User: A leucine on one helix of a bacterial DUF1330 domain-containing protein lies against the CDR3 loop of a designed nanobody. What surrounds it?

Target: MPAYFIVEVHVTNPEPYAAYRDLATASVARHGGRFLARGGAVTALEGDWQPERFVIIEFPSVDAAKAFYTSADYQEALQVRLANSVGKAFIVEGYSPPM

Starting nanobody: QVQLVESGGGLVQAGGSLRLSCAASGFTGSIPQMAWYRQAPGKEREWVAAIFPPLGEIRYADSVKGRFTISRDNAKNTVYLQMNSLKPEDTAVYYCNVNAANPSGWTGSYWGQGTQVTVSA

The two are predicted to dock like this:
């Protein structure tokens, strides 16, 4: 079952935040993930909520997503992210429809 | 006001032990991660160990596995690093790092001032 690491980010320091993007790209690839959304335009439909930056990363499993998040290389990237932003993040188990 | 206070550093001979403590105060939300980092002279800061309370997981850098143990006292919001079988290459400034949410649920990162650990041959 695939799993999705999902994060909403409020960037506080845009220029230093850019270094995180490079580190995150390398870490996601190392851990078998792929970006499905990465700060693309958001069209709000319901609720009183307009995300600024929304990122969705697909992993092969919940365990792979957890291993990514807790890994040394991602934790070093996360240090840069949280120095230059604040975040809300979670892992959600995916759905594989019948063939 | 979020504050992190490290203690327990010092000078020790190779093979010895030290226990570092980080007292964390002022947190009002969840704590997704508590960690130790270190920085040796002329080197980049490196991750050493972490606890991830929501996941119930602990991780160590390969260079310290089997020698260092990270632990947490939930009642006091204190994280510890027990360092055994110390080597001269463990000499560094050790930093406590905590990622914590504010009341609105936004997670930020907090750092202590560091405590010096020196391991003599």
């Amino acid at each position: 079952m695939p799993a999705y690491f999902i994060v909403e980010v409020h960037v506080t320091n845009p220029e230093p935040y850019a270094a995180y993007r490079d580190l995150a790209t390398a870490s996601v690839a190392r851990h078998g993930g792929r970006f499905l959304a990465r700060g693309g335009a958001v069209t709000a439909l319901e609720g009183d909520w307009q995300p600024e930056r929304f990122v969705i990363i697909e992993f092969p499993s919940v365990d792979a997503a957890k291993a990514f998040y807790t890994s040394a290389d991602y934790q070093e990237a996360l240090q840069v992210r949280l120095a230059n932003s604040v975040g809300k993040a979670f892992i959600v188990e995916g759905y594989s429809p019948p063939m | 006001q979020v504050q992190l206070v490290e203690s327990g550093g010092g000078l020790v001979q190779a093979g010895g032990s030290l226990r570092l403590s980080c007292a964390a105060s002022g947190f009002t939300g969840s704590i997704p991660q508590m960690a130790w980092y270190r920085q040796a002279p002329g080197k980049e800061r490196e991750w050493v160990a972490a606890i991830f309370p929501p996941l119930g997981e602990i991780r160590y850098a390969d260079s310290v596995k089997g020698r260092f143990t990270i632990s947490r006292d939930n009642a006091k919001n204190t994280v510890y690093l027990q360092m055994n079988s110390l080597k001269p290459e463990d000499t560094a400034v050790y930093y406590c790092n905590v990622n914590a949410a504010n009341p609105s649920g936004w997670t930020g990162s907090y750092w202590g001032q560091g405590t010096q650990v020196t391991v003599s041959a």

Reply: That is target L82, touched by binder N99 and S109. Nearby, CDR3 runs along target strand residues V86 to K88, while CDR2 and the framework meet the target's helical surface from K66 to Q79. Numbering is sequential along each chain, not an antibody scheme. All structures and all gains or losses in binding are computed, not measured.

User: Binder F52 rests against target Y69, T70 and Q75. Is F52Y a favourable change?

Reply: No, it is predicted to be unfavourable. Tyrosine keeps those contacts and adds a hydrogen bond to target Q75, which may not repay the cost of taking its hydroxyl out of water.

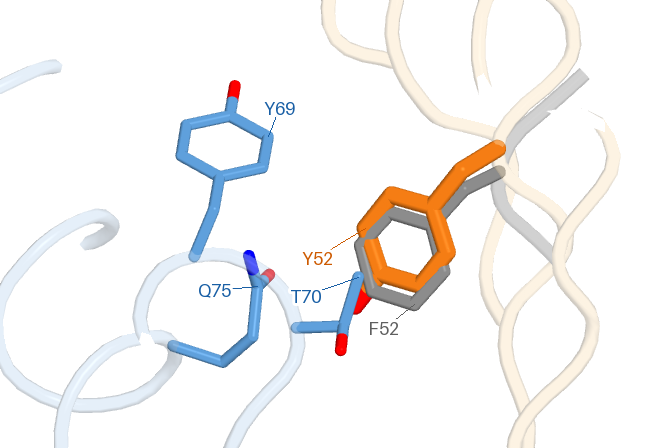
F52Y near target Y69, T70 and Q75, with the old side chain gray, the new one orange and target residues blue. Each close-up shows one of several predicted models, with close polar atoms joined by dashes; the discussion ignores those that don't recur across predictions.

User: Binder N99 touches target L82. How does N99D stack up against the incumbent, our best design so far?

Reply: Far behind it in predicted binding, with no reliable placement on the target. A charge beside a hydrophobic leucine is probably costly.

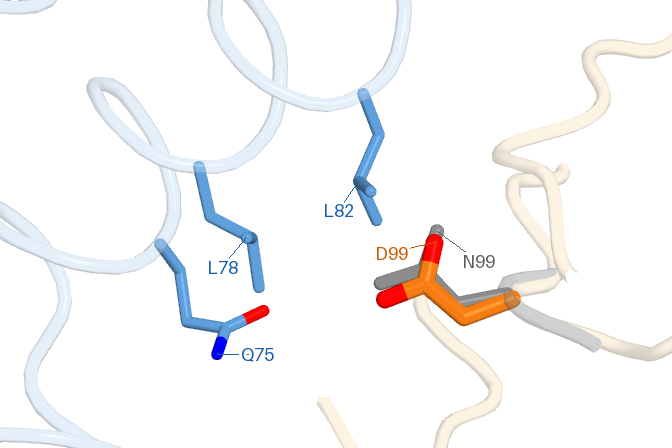
N99D laid onto the earlier design's pose, with target Q75, L78 and L82.

User: Binder E57 grazes target K66 and T70. Where does E57T+N99K land, changing it along with that neighbour of target L82?

Reply: Far below the incumbent in the predictions, without a trustworthy bound structure. Charge at 99 may again be the trouble, though E57T could contribute.

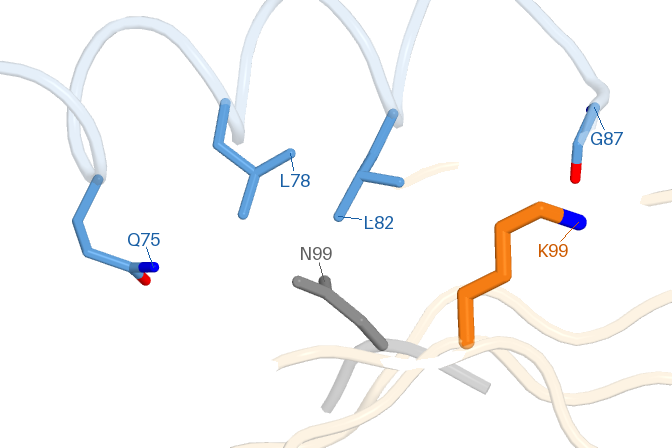
N99K with target Q75, L78, L82 and G87.

User: Binder T107 forms a backbone-to-backbone hydrogen bond with target G87. Choose one label for T107K: beneficial, detrimental or neutral.

Reply: Detrimental, by a large predicted margin, and the binding arrangement becomes uncertain. Threonine's branched side chain favours an extended backbone, so lysine may support this pairing less well or fit poorly beside it.

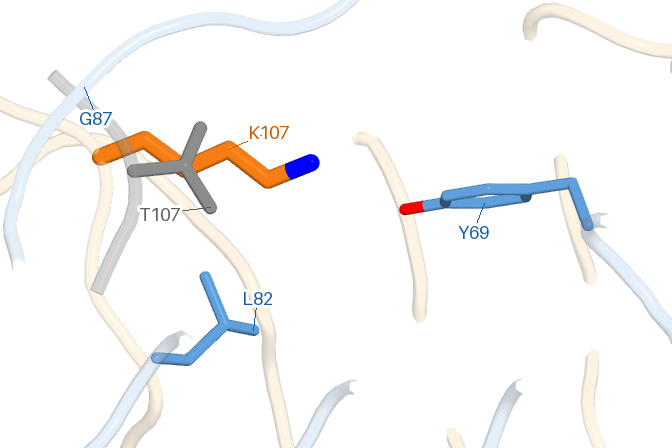
T107K with target Y69, L82 and G87.

User: Binder W106 covers target E8, V9, H10 and V86 to K88, next to T107's backbone bond. True or false: W106Y+T107M strengthens binding.

Reply: False; predicted binding gets much weaker, and no convincing complex emerges. A smaller ring and an unbranched neighbour may together loosen the hold on the target's strands.

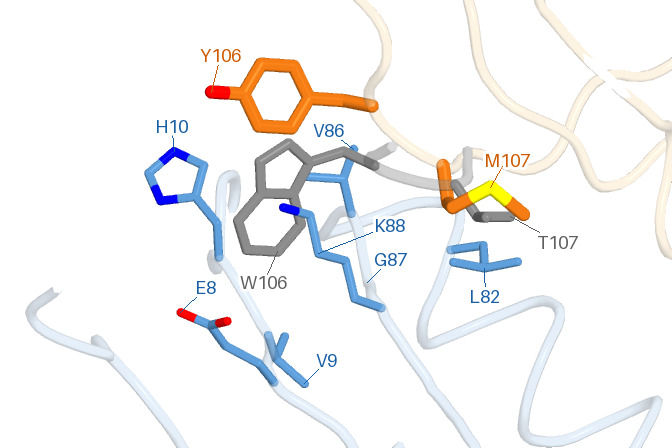
W106Y+T107M laid onto the earlier design's pose, with target E8 to H10, L82 and V86 to K88.

User: Binder S109 sits against target L82. Is S109G favourable?

Reply: Yes, it is predicted to be, and this mutant becomes the incumbent. Glycine only brushes target L82, while binder Q33 gains a hydrogen bond to target Q79. Removing the side chain may let the loop settle more comfortably.

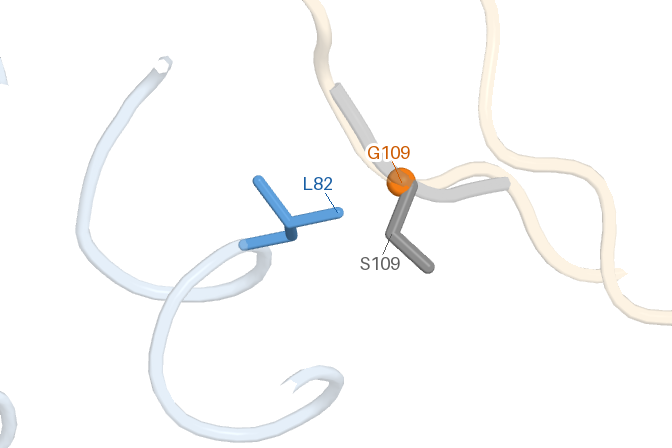
S109G beside target L82.

User: With binder N99 on target L82 and binder T107 paired with target G87, how does N99L+T107E stack up?

Reply: Far behind the incumbent, as modelled. L99 still meets target L82, but E107 has no stable contact. Binder W106 shifts from target E8 and H10 toward R81 and L82, and now makes the backbone bond to G87. Glutamate may push the loop out of register, though this pair cannot isolate its effect.

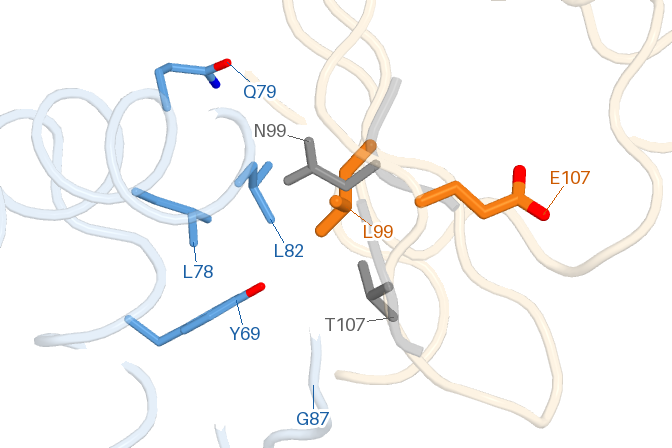
N99L+T107E with target Y69, L78, Q79, L82 and G87.

User: Binder F52 still contacts target Y69, T70 and Q75. Where does F52Y land now that S109G is present?

Reply: Far below the incumbent in predicted binding. Tyrosine again keeps the packing and bonds to target Q75, but binder Q33 loses its bond to target Q79. The hydroxyl seems poorly accommodated in both backgrounds.

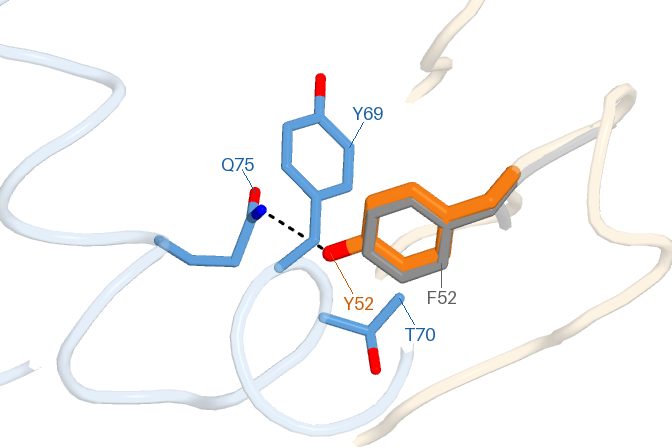
F52Y with target Y69, T70 and Q75.

User: Binder G56 has no lasting target contact, and G108 skims target L82 and V86. Which label fits G56D+G108R?

Reply: Beneficial, by prediction, so both mutations join the incumbent. D56 makes no stable contact, R108 lies against target V86, and binder T107 now reaches target L82. Binder Q33 and N97 lose hydrogen bonds to target Q79, and binder W106 leaves target H10. Arginine's long hydrocarbon stem may supply useful packing, but neither mutation can take sole credit.

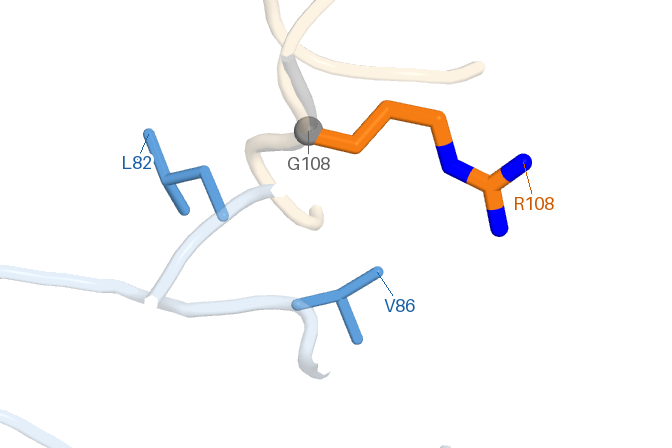
G108R with target L82 and V86.

User: Binder S104 only just reaches target K88. True or false: S104G strengthens binding.

Reply: False; predicted binding is essentially unchanged, and the incumbent stays. Glycine grazes target K88 too, while binder W106 loses contact with target V9. The serine side chain probably contributes little.

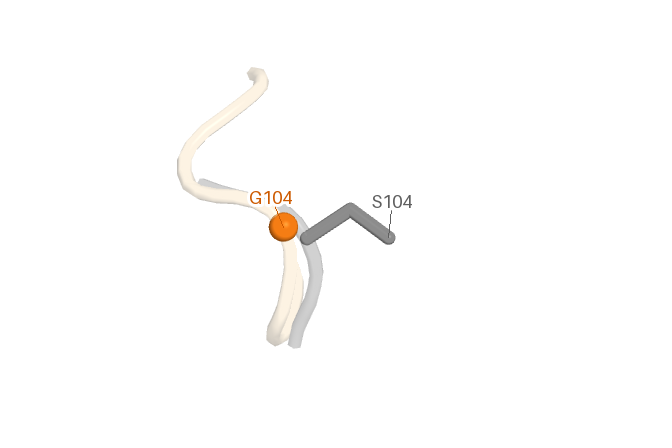
S104G, with no target residue close enough to draw.

User: Binder P53, in CDR2, makes no consistent target contact. Is P53I favourable?

Reply: Yes, the prediction is favourable, and it is carried forward. Isoleucine has no consistent contact either, but binder Q33 gains a hydrogen bond to target Q75, and the backbone of binder S104 gains one to target K88. Releasing proline's backbone constraint may help the nanobody seat itself.

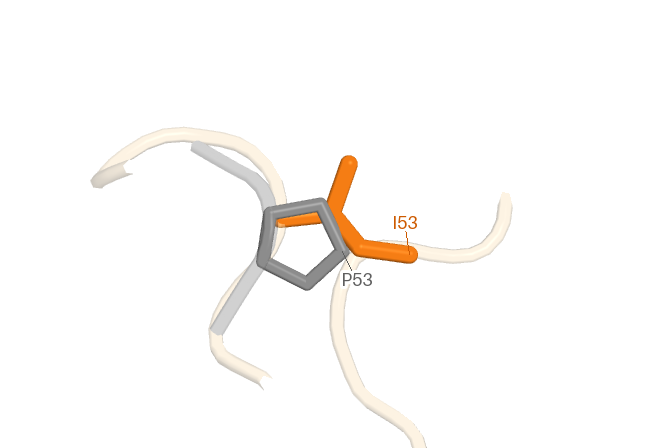
P53I, with no target residue near enough to show.

User: Binder N102 has no settled contact, while S104 now has that bond to target K88. How does N102D+S104G stack up?

Reply: Roughly level in the predictions, so it is not kept. D102 stays uninvolved, and glycine preserves the bond, which needs no side chain. Binder T107 gains a hydrogen bond to target G87, perhaps offsetting the loss of the incumbent's backbone bond between binder G109 and target L82.

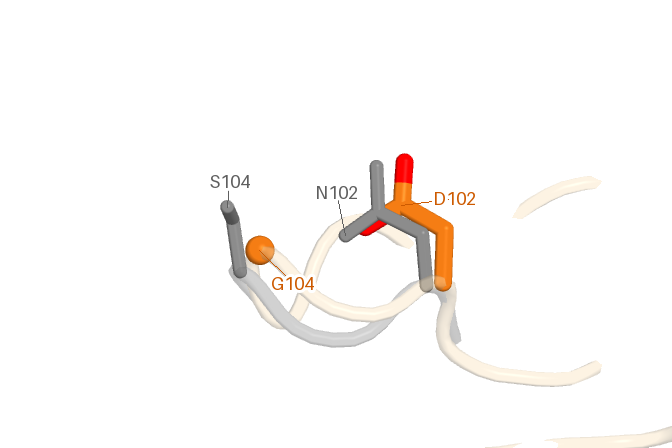
N102D+S104G, with no target residue close enough to draw.

User: Binder W106 covers target E8 and V86 to K88, and T107 meets target L82 and G87. Where does W106K+T107S land?

Reply: Far below the incumbent, as computed. K106 keeps target V86 to K88 and forms a salt bridge with target E52, but leaves E8. S107 still pairs with target G87 but loses L82, and the backbone bonds from binder S104 and G109 disappear. A salt bridge apparently cannot replace all this.

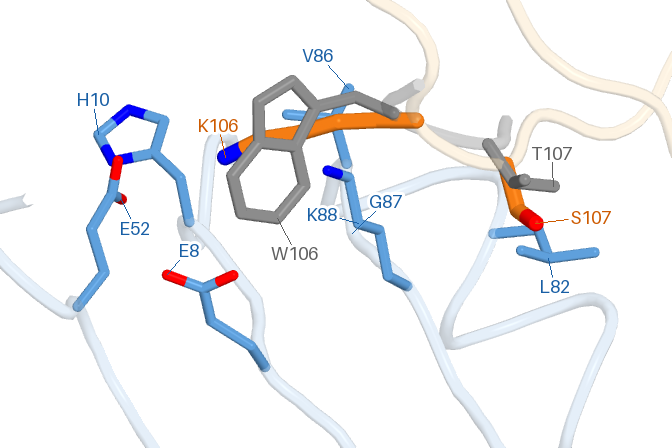
W106K+T107S with target E8, H10, E52, L82 and V86 to K88.

User: Back to binder N99, against target L82. Is N99L alone beneficial, detrimental or neutral?

Reply: Neutral in predicted binding, so N99 stays. Leucine keeps the contact, though binder G109 loses its bond to target L82. An uncharged replacement seems tolerable, which points to T107E as the likelier problem in N99L+T107E.

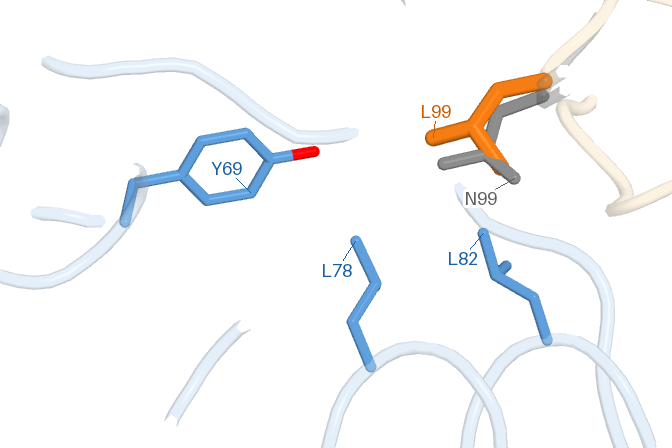
N99L with target Y69, L78 and L82.

User: Binder G105 lightly touches target G87 and K88. True or false: G105K strengthens binding.

Reply: False; binding is expected to be much weaker. Lysine merely brushes target K88, and binder S104 and G109 lose their backbone bonds. The loop may need glycine's flexibility here, and the two lysines may repel each other.

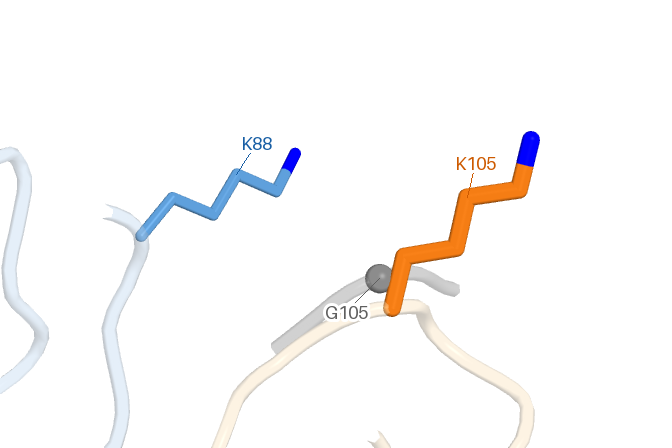
G105K beside target K88.

User: Binder L55 leans on target K66. Is L55Y a favourable change?

Reply: No, it is modelled as unfavourable. Tyrosine still meets target K66, but binder F52 loses target Y69, and the backbone bonds from binder S104 and G109 vanish. The larger ring may shift the whole nanobody.

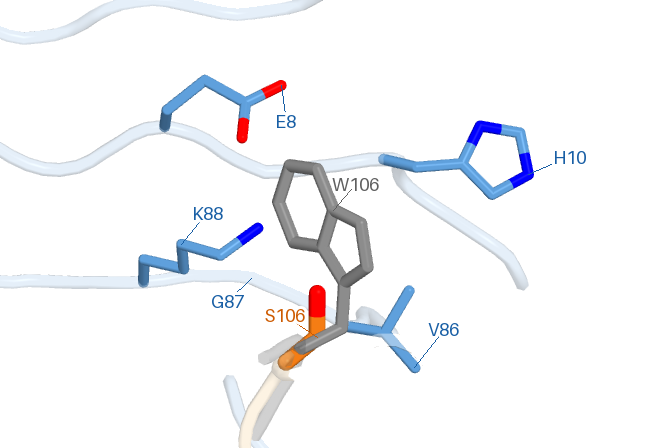
L55Y with target K66, T70 and I91.

User: Binder N99 touches target L82, and W106 spans target E8 and V86 to K88. How does N99M+W106S stack up?

Reply: Behind the incumbent in predicted binding. M99 reaches target L78 as well as L82, while S106 keeps only target V86 and G87. Binder Y37 and T107 gain hydrogen bonds to target Q79 and G87 respectively, and binder G109 loses its bond. Losing the broad ring probably outweighs the gains.

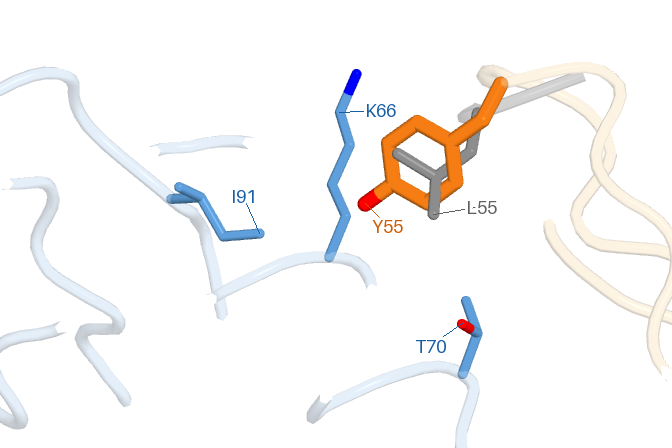
W106S with target E8, H10 and V86 to K88.

User: Binder A101 has no persistent target contact. Where does A101D land?

Reply: On par, by prediction, and the incumbent stands. Aspartate finds no partner either, though binder T107 adds a hydrogen bond to the backbone of target G87. The charge probably remains in water at little cost.

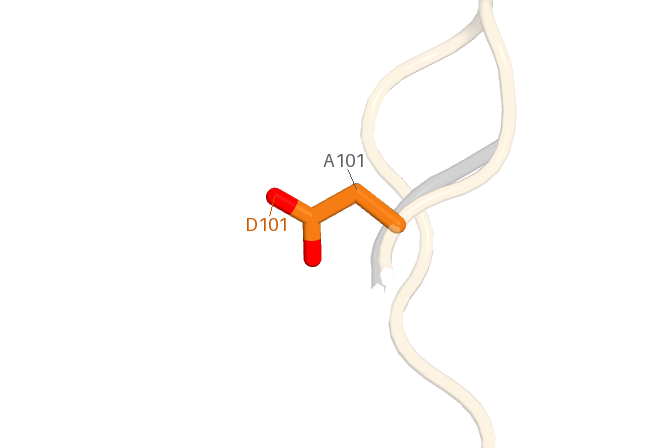
A101D, with no target residue near enough to show.

User: Binder W106 lies across target E8 and V86 to K88, with T107 on target L82 and G87. Which label fits W106Y+T107A?

Reply: Detrimental, in the predictions. Y106 keeps those contacts and adds target H10, while A107 still pairs with target G87 but loses L82. Binder R108 leaves target V86, and binder S104 and G109 lose their backbone bonds. The loop's overall fit seems to matter more than an extra contact.

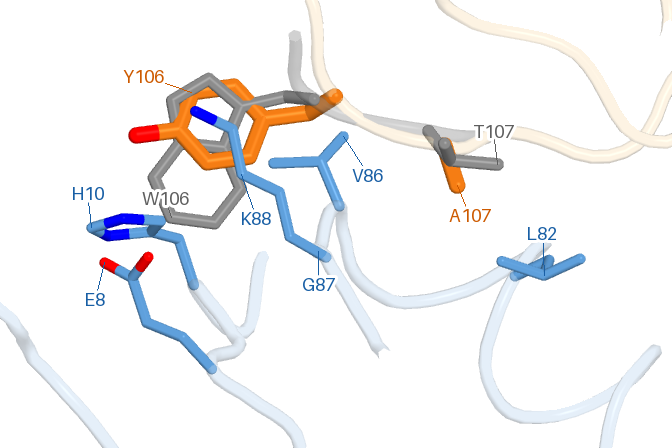
W106Y+T107A with target E8, H10, L82 and V86 to K88.

User: Which design is best overall, and what does this target want from a binder?

Reply: The best carries P53I+G56D+G108R+S109G. It is predicted to bind far better than the start, with a confidently modelled interface.

Final nanobody: QVQLVESGGGLVQAGGSLRLSCAASGFTGSIPQMAWYRQAPGKEREWVAAIFIPLDEIRYADSVKGRFTISRDNAKNTVYLQMNSLKPEDTAVYYCNVNAANPSGWTRGYWGQGTQVTVSA

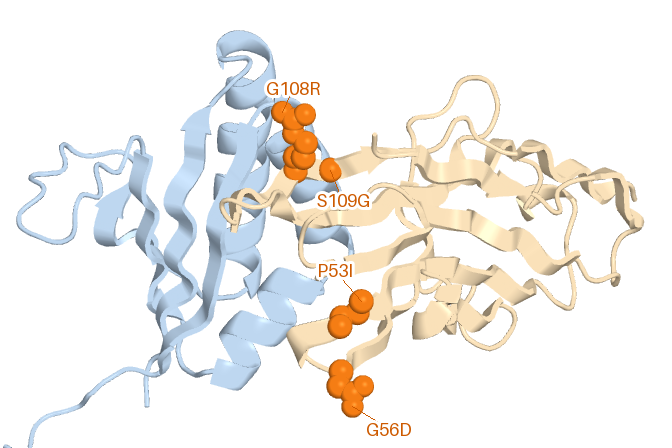
The final complex, with the target pale blue, the binder pale orange and side chains that differ from the start as orange spheres.

The predictions favour a CDR3 fitted closely to the target's strands and L82. That means tryptophan at binder 106 across target E8 and V86 to K88, threonine at 107 pairing with target G87, glycines at 105 and 109, and an uncharged residue at 99. Binder R108, on target V86, is favoured in company with D56.

On the helical surface, they favour phenylalanine at binder 52 against target Y69, T70 and Q75, leucine at 55 against target K66, and isoleucine over proline at 53. Binder Q33, Y37, W47 and W111 also contact this surface, though no mutant tests them.

The predictions argue against charge at binder 99, 105 or 107, tyrosine at 52 or 55, and combinations that replace W106, even when a new hydrogen bond or salt bridge comes in exchange.